# A nanobody against a strand and loop surface of flavin reductase

How does a binder grip a surface made largely of small side chains and exposed backbone? This site on a flavin reductase from Actinomycetes offers threonines and alanines along its strands and loops, with a few leucines and charged residues among them. A nanobody has to compete with water for the polar groups while finding enough nonpolar surface to bury. All structures and changes in binding described here come from computation, not measurement.

Target sequence: MAEPAPQPRPVEPGRFRAVMSRFATGVAVVTCVQERFDHAMTANSFTSVSLDPPLVLVCVENDSRFHEAITAAGAWSVSVLDAGSAGRARWFATRGRPLVGQFDSTPTTRSALTGALVLDGAIASLDCRTVAVHPAGDHDIVVGEVLDLAAQAAGGDPLLYFGSRFRGLAPES

Starting nanobody: EVQLVESGGGLVQAGESLRLSCAASGSTFSDQPAGWYRQPPGKQREGVAAILRSGEIYYAESVKGRFAISKANAKNTVYLQMNSLRPEDTAVYYCKVTIDDLPYWGQGTQVTVSS

The predicted pose of the binder on its target:
Amino acid sequence: MAEPAPQPRPVEPGRFRAVMSRFATGVAVVTCVQERFDHAMTANSFTSVSLDPPLVLVCVENDSRFHEAITAAGAWSVSVLDAGSAGRARWFATRGRPLVGQFDSTPTTRSALTGALVLDGAIASLDCRTVAVHPAGDHDIVVGEVLDLAAQAAGGDPLLYFGSRFRGLAPES
Amino acid sequence: EVQLVESGGGLVQAGESLRLSCAASGSTFSDQPAGWYRQPPGKQREGVAAILRSGEIYYAESVKGRFAISKANAKNTVYLQMNSLRPEDTAVYYCKVTIDDLPYWGQGTQVTVSS
Repeated sequence: MAEPAPQPRPVEPGRFRAVMSRFATGVAVVTCVQERFDHAMTANSFTSVSLDPPLVLVCVENDSRFHEAITAAGAWSVSVLDAGSAGRARWFATRGRPLVGQFDSTPTTRSALTGALVLDGAIASLDCRTVAVHPAGDHDIVVGEVLDLAAQAAGGDPLLYFGSRFRGLAPES
Repeated sequence: EVQLVESGGGLVQAGESLRLSCAASGSTFSDQPAGWYRQPPGKQREGVAAILRSGEIYYAESVKGRFAISKANAKNTVYLQMNSLRPEDTAVYYCKVTIDDLPYWGQGTQVTVSS
């Protein structure tokens, strides 16, 4: 008598997060403007998609204030954080932070292309226009066409995220 | 070495016009993005106008219809024509040119608009 094939169990969210934390990423702050308010979200779910056209994506939780803002804005900027910016990364990841004043301690430059604030000192920045939004479980994949981008002229070490902690590059041996 | 030299700033009365120029040396920017930014007194720097690699042009809402960005590739120069100036346009104006995906900034030129 043949046994039926076992049914796969869904991976628990805690196990998913623990295993995925082993995939090292950079850290970015994604910004946009909705109804004259500046919005920000710390993200490590940012990646390049295409060279021609030049596309990137970011994954945004559906039940977040930022999801409503980026969807309504249709234009957004990305600030790739340097090694010294863990405090900024934590701040823009904090639930419940006020909309008004959240940038008071952060030097920024307002993009002419997106209207969004770009964090001064970022090792790279991108200005994006939304070209597609794809539902994907409890997030949306927001695909943007890159309108302009720049890298820090002198270079700089990145802020990294690994093991659910902010990290830096190892010193040269 | 890439250098940007800005000119054309000064003191003007409200309603008058100024034309800013930014000449690049040390490289060509014919296909490269260029833009103008400003920093009003006591405020953070803000983008004013940009020309993308595609030639598409963007303006901040506060200057749309009054300012015009252009570039003369043969002269390696980007311009900002500023018409119908208002006291709130008072700022240090900076040009930015991206060359080989690296940003270069000018030293800034002061524009002061008196009422």

Numbering runs sequentially along each chain, not by an antibody scheme, and residues are the nanobody's unless labelled as the target's. Initially, framework residues Y37, Q44, R45 and G47 meet target T106 to R110. CDR2 covers target L113, R129 and L147, while CDR1 and CDR3 follow target D148 to A151. Each step modifies the reference, meaning the best design so far.

## Step 1: E56F and Y58G

In CDR2, E56 forms a salt bridge with target R129, while Y58 hydrogen-bonds to that arginine and rests on target L113. Relative to the reference, E56F with Y58G is predicted to strongly disfavor complex formation. No reliable pose emerges. Stripping away the ring at 58 and both polar links probably costs too much, and the pair is dropped.

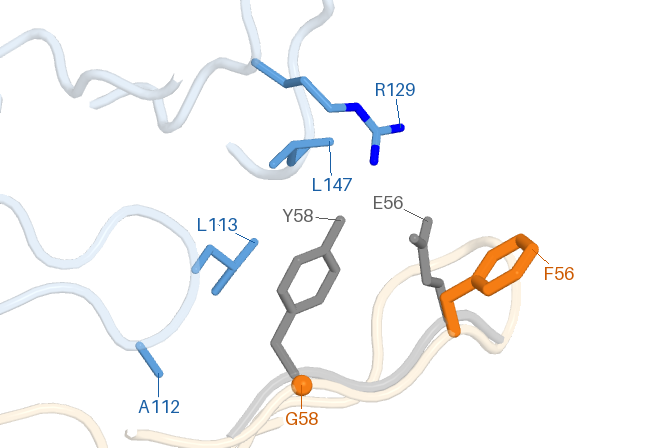
Y58G and E56F laid onto the earlier pose near target L113, R129 and L147, with old side chains gray, new ones orange and target residues blue. These views use one predicted model apiece and draw its polar contacts as dashes; the discussion ignores those that don't recur across predictions.

## Step 2: P33K

P33K replaces a CDR1 proline that lies against target D148. The computed stability of the complex is about unchanged. Lysine adds a salt bridge to target D148 and a hydrogen bond to the backbone of target L149, but P103 leaves target A150. Desolvating the charges may offset the new bonds. The reference stays.

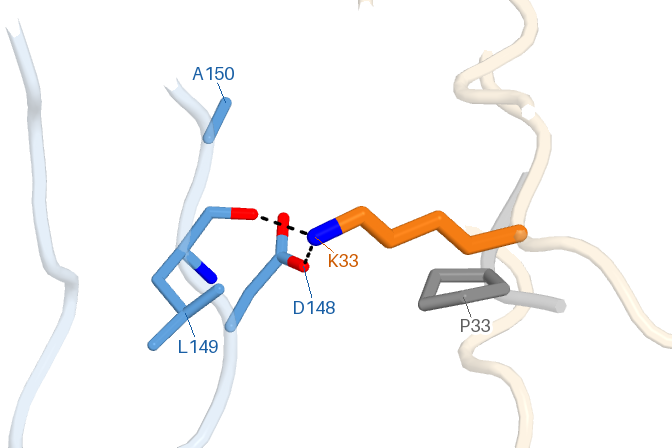
P33K beside target D148, L149 and A150.

## Step 3: Y58W and P103R

Y58W enlarges the ring that meets target L113 and R129, and P103R replaces a CDR3 proline touching target A150. Should both be made, recognition is expected to deteriorate sharply. The variant cannot be placed with confidence and is discarded. Either the bulky indole or the added positive charge could be responsible.

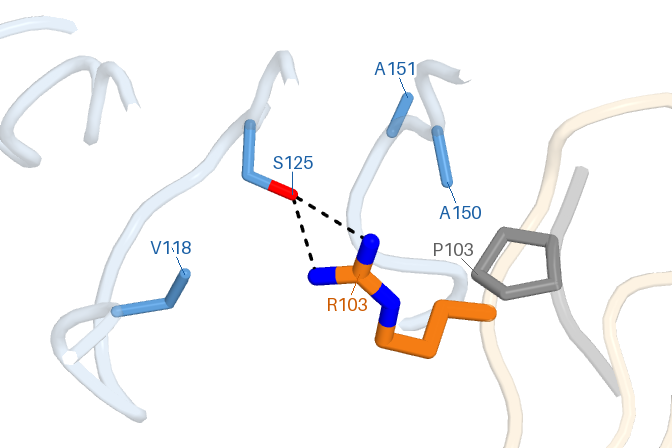
P103R with target V118, S125, A150 and A151.

## Step 4: P103E

P103E puts glutamate in place of the proline against target A150. Predicted affinity turns out much higher. E103 retains that contact and adds a backbone hydrogen bond with target A151, while L102 and Y104 settle on target A151 and A153, respectively. Proline lacks an amide hydrogen and restricts the chain, so replacing it plausibly lets CDR3 pair better with the target strand. The gain comes even though E56 and Y58 lose their bonds to target R129. This becomes the reference.

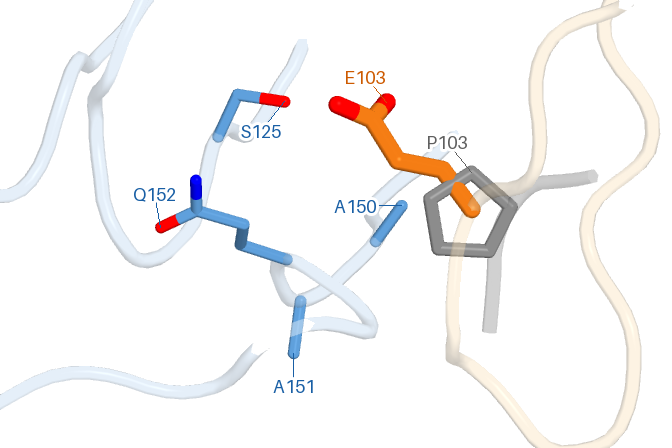
P103E with target S125, A150, A151 and Q152.

## Step 5: D31N and E103P

D31N alters a CDR1 residue with no stable target contact, and E103P restores proline where glutamate meets target A150 and A151. The result for modelled binding is a large loss, with no dependable pose. Renewed disruption of backbone pairing would fit step 4, although D31N may contribute. Neither is kept.

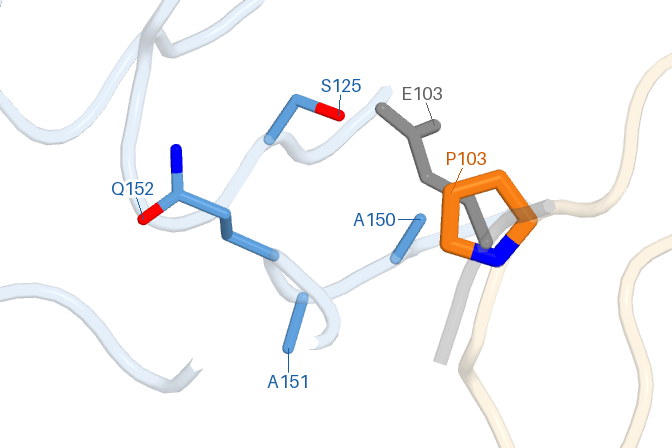
E103P near target A150, A151 and Q152.

## Step 6: A50D and L102I

A50 in CDR2 only grazes target L113, while L102 in CDR3 lies across target A151 and A153. A50D with L102I seems, in the prediction, to disfavor the complex heavily. No convincing arrangement is found, and the reference stands. A carboxylate beside leucine could be costly, as could branching close to the CDR3 backbone.

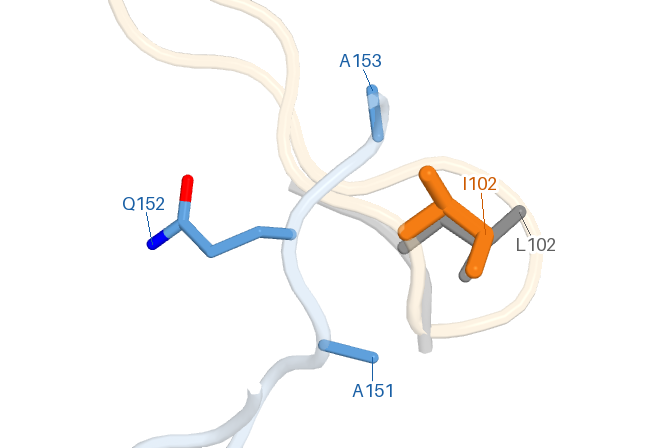
L102I beside target A151, Q152 and A153.

## Step 7: L102H and Y104I

L102H changes the leucine on target A151 and A153, and Y104I changes the tyrosine on target A153. Together they greatly destabilize the modelled complex. H102 keeps the packing and hydrogen-bonds to the backbone of target A151, and CDR2 regains its bonds to target R129. However, I104 has no lasting contact, E103 loses its backbone bond, and R45 and L52 release target D120 and D148, respectively. The new polar links apparently cannot compensate, and both mutations are dropped.

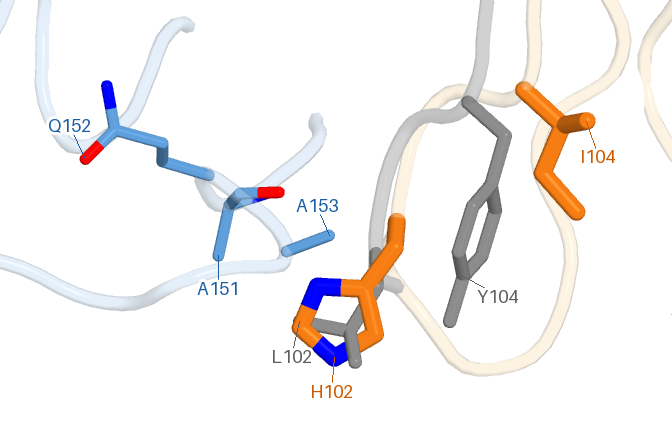
L102H and Y104I alongside target A151, Q152 and A153.

## Step 8: Y58F

Y58F removes the hydroxyl from a ring that now simply leans on target L113. With this mutation, recognition is expected to continue essentially unaltered. Phenylalanine makes the same contact, suggesting that the hydroxyl is dispensable here. The reference retains tyrosine.

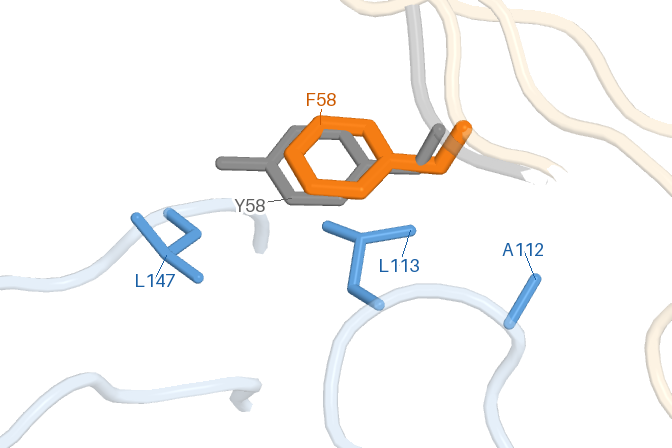
Y58F with target A112, L113 and L147.

## Step 9: Q32G

Q32G removes a CDR1 side chain that has no persistent target contact. Computed affinity comes out much lower. Glycine makes no steady contact either, and E103 even gains a backbone bond with target A153, so the contacts do not explain the loss. An effect on CDR1 conformation in this sequence is possible. Q32 stays.

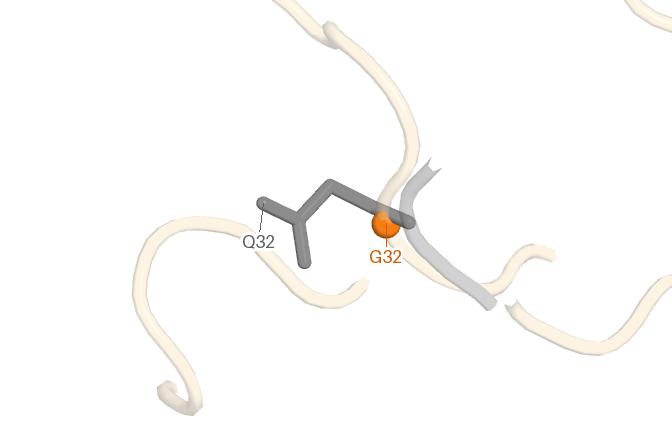
Q32G, with no target residue near enough to draw.

## Step 10: Y58V

Y58V exchanges the ring on target L113 for a short, branched side chain. Predicted binding shows a large loss against the reference, and no trustworthy pose remains. Since phenylalanine is tolerated, valine probably lacks the reach and flat face to cover that leucine. It is not kept.

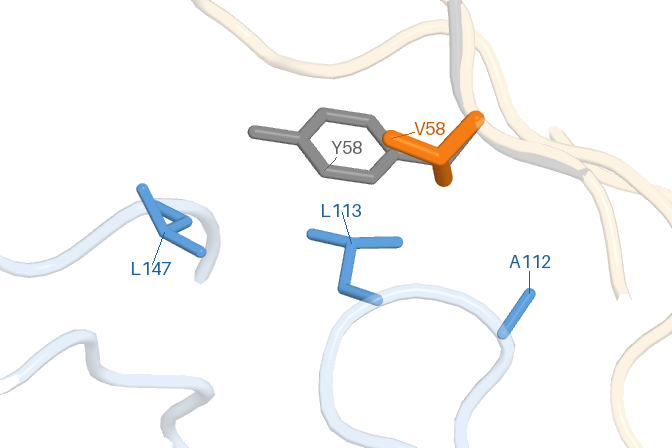
Y58V laid onto the earlier pose, near target A112, L113 and L147.

## Step 11: P33A and D101E

P33 now just brushes target D148, while D101 in CDR3 touches target L149 and pairs with the backbone of target A151. Relative to the reference, P33A with D101E is predicted to favor complex formation. A33 still only brushes the aspartate, and E101 keeps the backbone bond but loses the leucine contact. These contacts offer no clear explanation, and neither mutation can be credited alone. Both enter the reference.

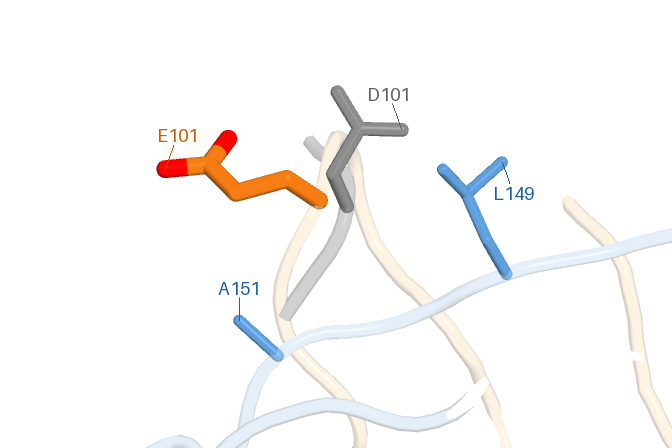
D101E beside target L149 and A151.

## Step 12: Y58L and Y104S

Y58L and Y104S replace the tyrosines resting on target L113 and A153, respectively. The pair severely destabilizes the computed complex, leaving its geometry uncertain. Leucine may be a poor substitute for a flat ring at 58, though shrinking residue 104 could also matter. The reference is unchanged.

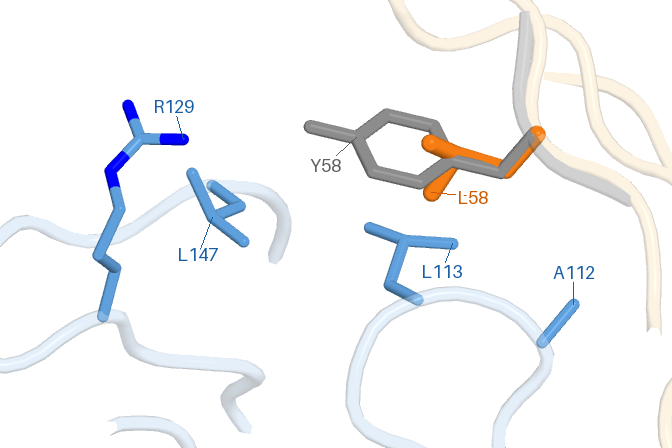
Y58L laid onto the earlier pose, with target A112, L113, R129 and L147.

## Step 13: L102S and E103L

L102 covers target A151 and A153, and E103 touches target A150 while bonding to the backbone of target A151. Should L102S and E103L be made, predicted recognition will deteriorate greatly. S102 reaches only target A153, L103 keeps its packing without the backbone bond, and L52 leaves target D148. Leucine has an amide hydrogen too, so pairing likely also depends on the side chains here. Both mutations are discarded.

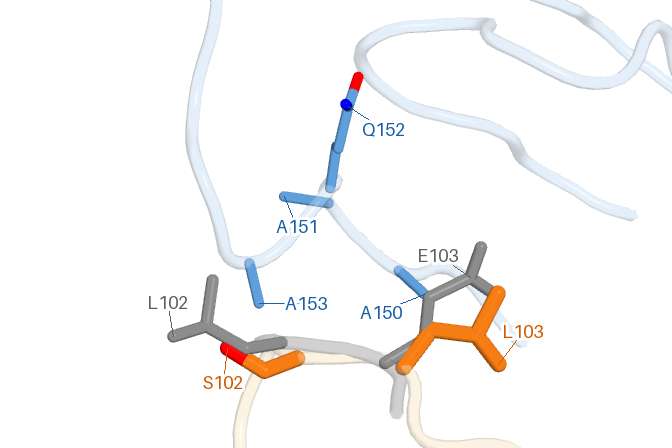
E103L and L102S along target A150 to A153.

## Step 14: Q32G

Q32G is now made in a reference carrying A33 and E101, where Q32 still lacks a steady target contact. Predicted affinity turns out about unchanged. G32 skims target D148, A33 packs against that aspartate and bonds to it through its own backbone, and Y37 reaches target A112. Meanwhile R45 and L52 lose target D120 and D148, respectively. Glycine may be easier to accommodate beside alanine than beside proline, but it is not adopted.

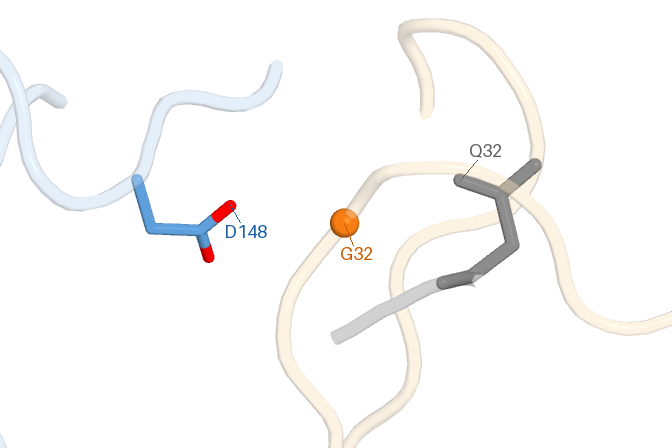
Q32G near target D148, with the old binder laid onto the new pose.

## Step 15: Q32G and Y58F

Q32G, at a position without steady contact, is combined with Y58F at the ring on target L113. For modelled binding, the result is a gain over the reference. F58 spans target L113 and L147, while G32 makes no lasting contact. A33 settles on target D148, and Y37 meets target S111 and hydrogen-bonds to the backbone of target A112. R45, L52 and Y104 give up target D120, D148 and A153, respectively.

Q32G alone is neutral on this reference, as Y58F is on an earlier one, so the two may cooperate in reseating the nanobody. Both are carried forward.

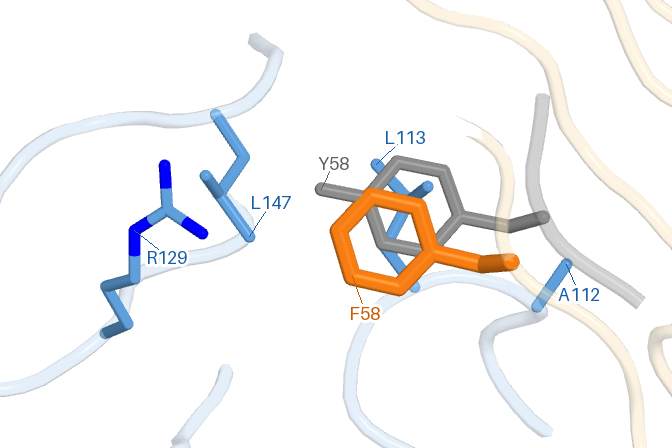
Y58F among target A112, L113, R129 and L147.

## Step 16: S30E and S54K

S30E in CDR1 and S54K in CDR2 add charges where neither serine holds on to the target. The pair is predicted to disfavor complex formation. Neither new residue finds a target partner, and Y37 loses target S111 and A112, which suggests an indirect shift in the pose. The serines stay.

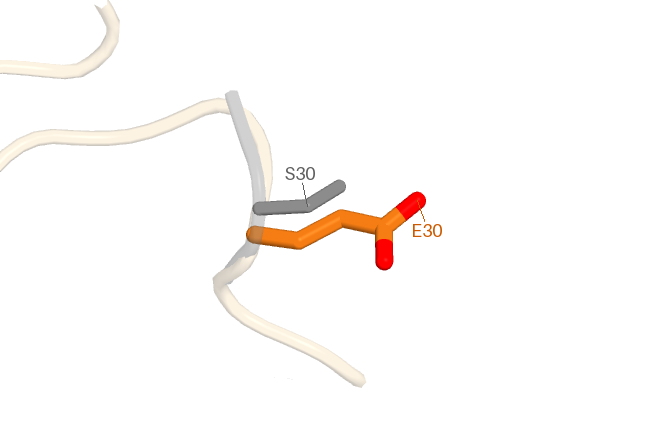
S30E, with no target residue within drawing range.

## Step 17: A34L and I99D

A34L in CDR1 and I99D in CDR3 change residues with no consistent target contact. They leave the computed stability of the complex about the same. Both remain off the interface, which may explain the tolerance, while T98 gains packing against target D148 and E103 loses a hydrogen bond to target Q152. Neither is retained.

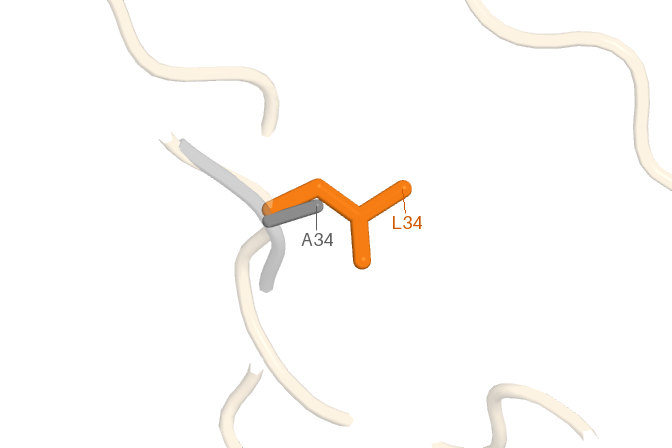
A34L, with no target residue close enough to show.

## The resulting design

The best design is the reference from step 15, carrying Q32G, P33A, Y58F, D101E and P103E. It is predicted to bind far better than the starting nanobody, with a confidently modelled interface.

Final nanobody: EVQLVESGGGLVQAGESLRLSCAASGSTFSDGAAGWYRQPPGKQREGVAAILRSGEIFYAESVKGRFAISKANAKNTVYLQMNSLRPEDTAVYYCKVTIDELEYWGQGTQVTVSS

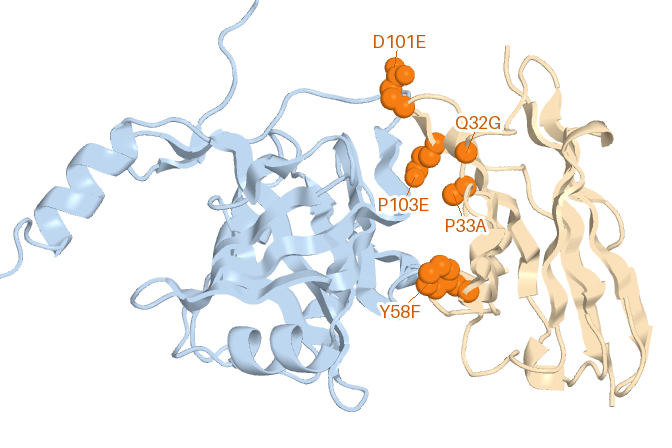
The whole final complex, with the target pale blue, the nanobody pale orange and side chains that differ from the start as orange spheres.

## What this target wants from a binder

The predictions favor a CDR3 that pairs its backbone with target A151 through positions 101 and 103. Glutamate in place of proline at 103 gives the clearest gain, with leucine at 102 covering target A151 and A153. Every replacement of L102 fares badly, although each comes with another mutation.

Over target L113 and L147, they favor nonpolar packing from A50, L52 and a six-membered aromatic ring at 58. Valine there is strongly disfavored, and glycine, leucine and tryptophan appear only in losing pairs. Framework residues Y37, Q44, R45 and G47 hold target T106 to A112, largely through hydrogen bonds, though alternatives to them are untested. E56 and T98 add polar links to target R129 and D148, respectively.

Small residues at 32 and 33 suit the final combination, but glycine at 32 depends on its context. An extra salt bridge from 33 brings no predicted benefit, and adding charges at 30 and 54 together is best avoided. Above all, the predictions favor preserving the backbone pairing and the aromatic cover on the target's leucines.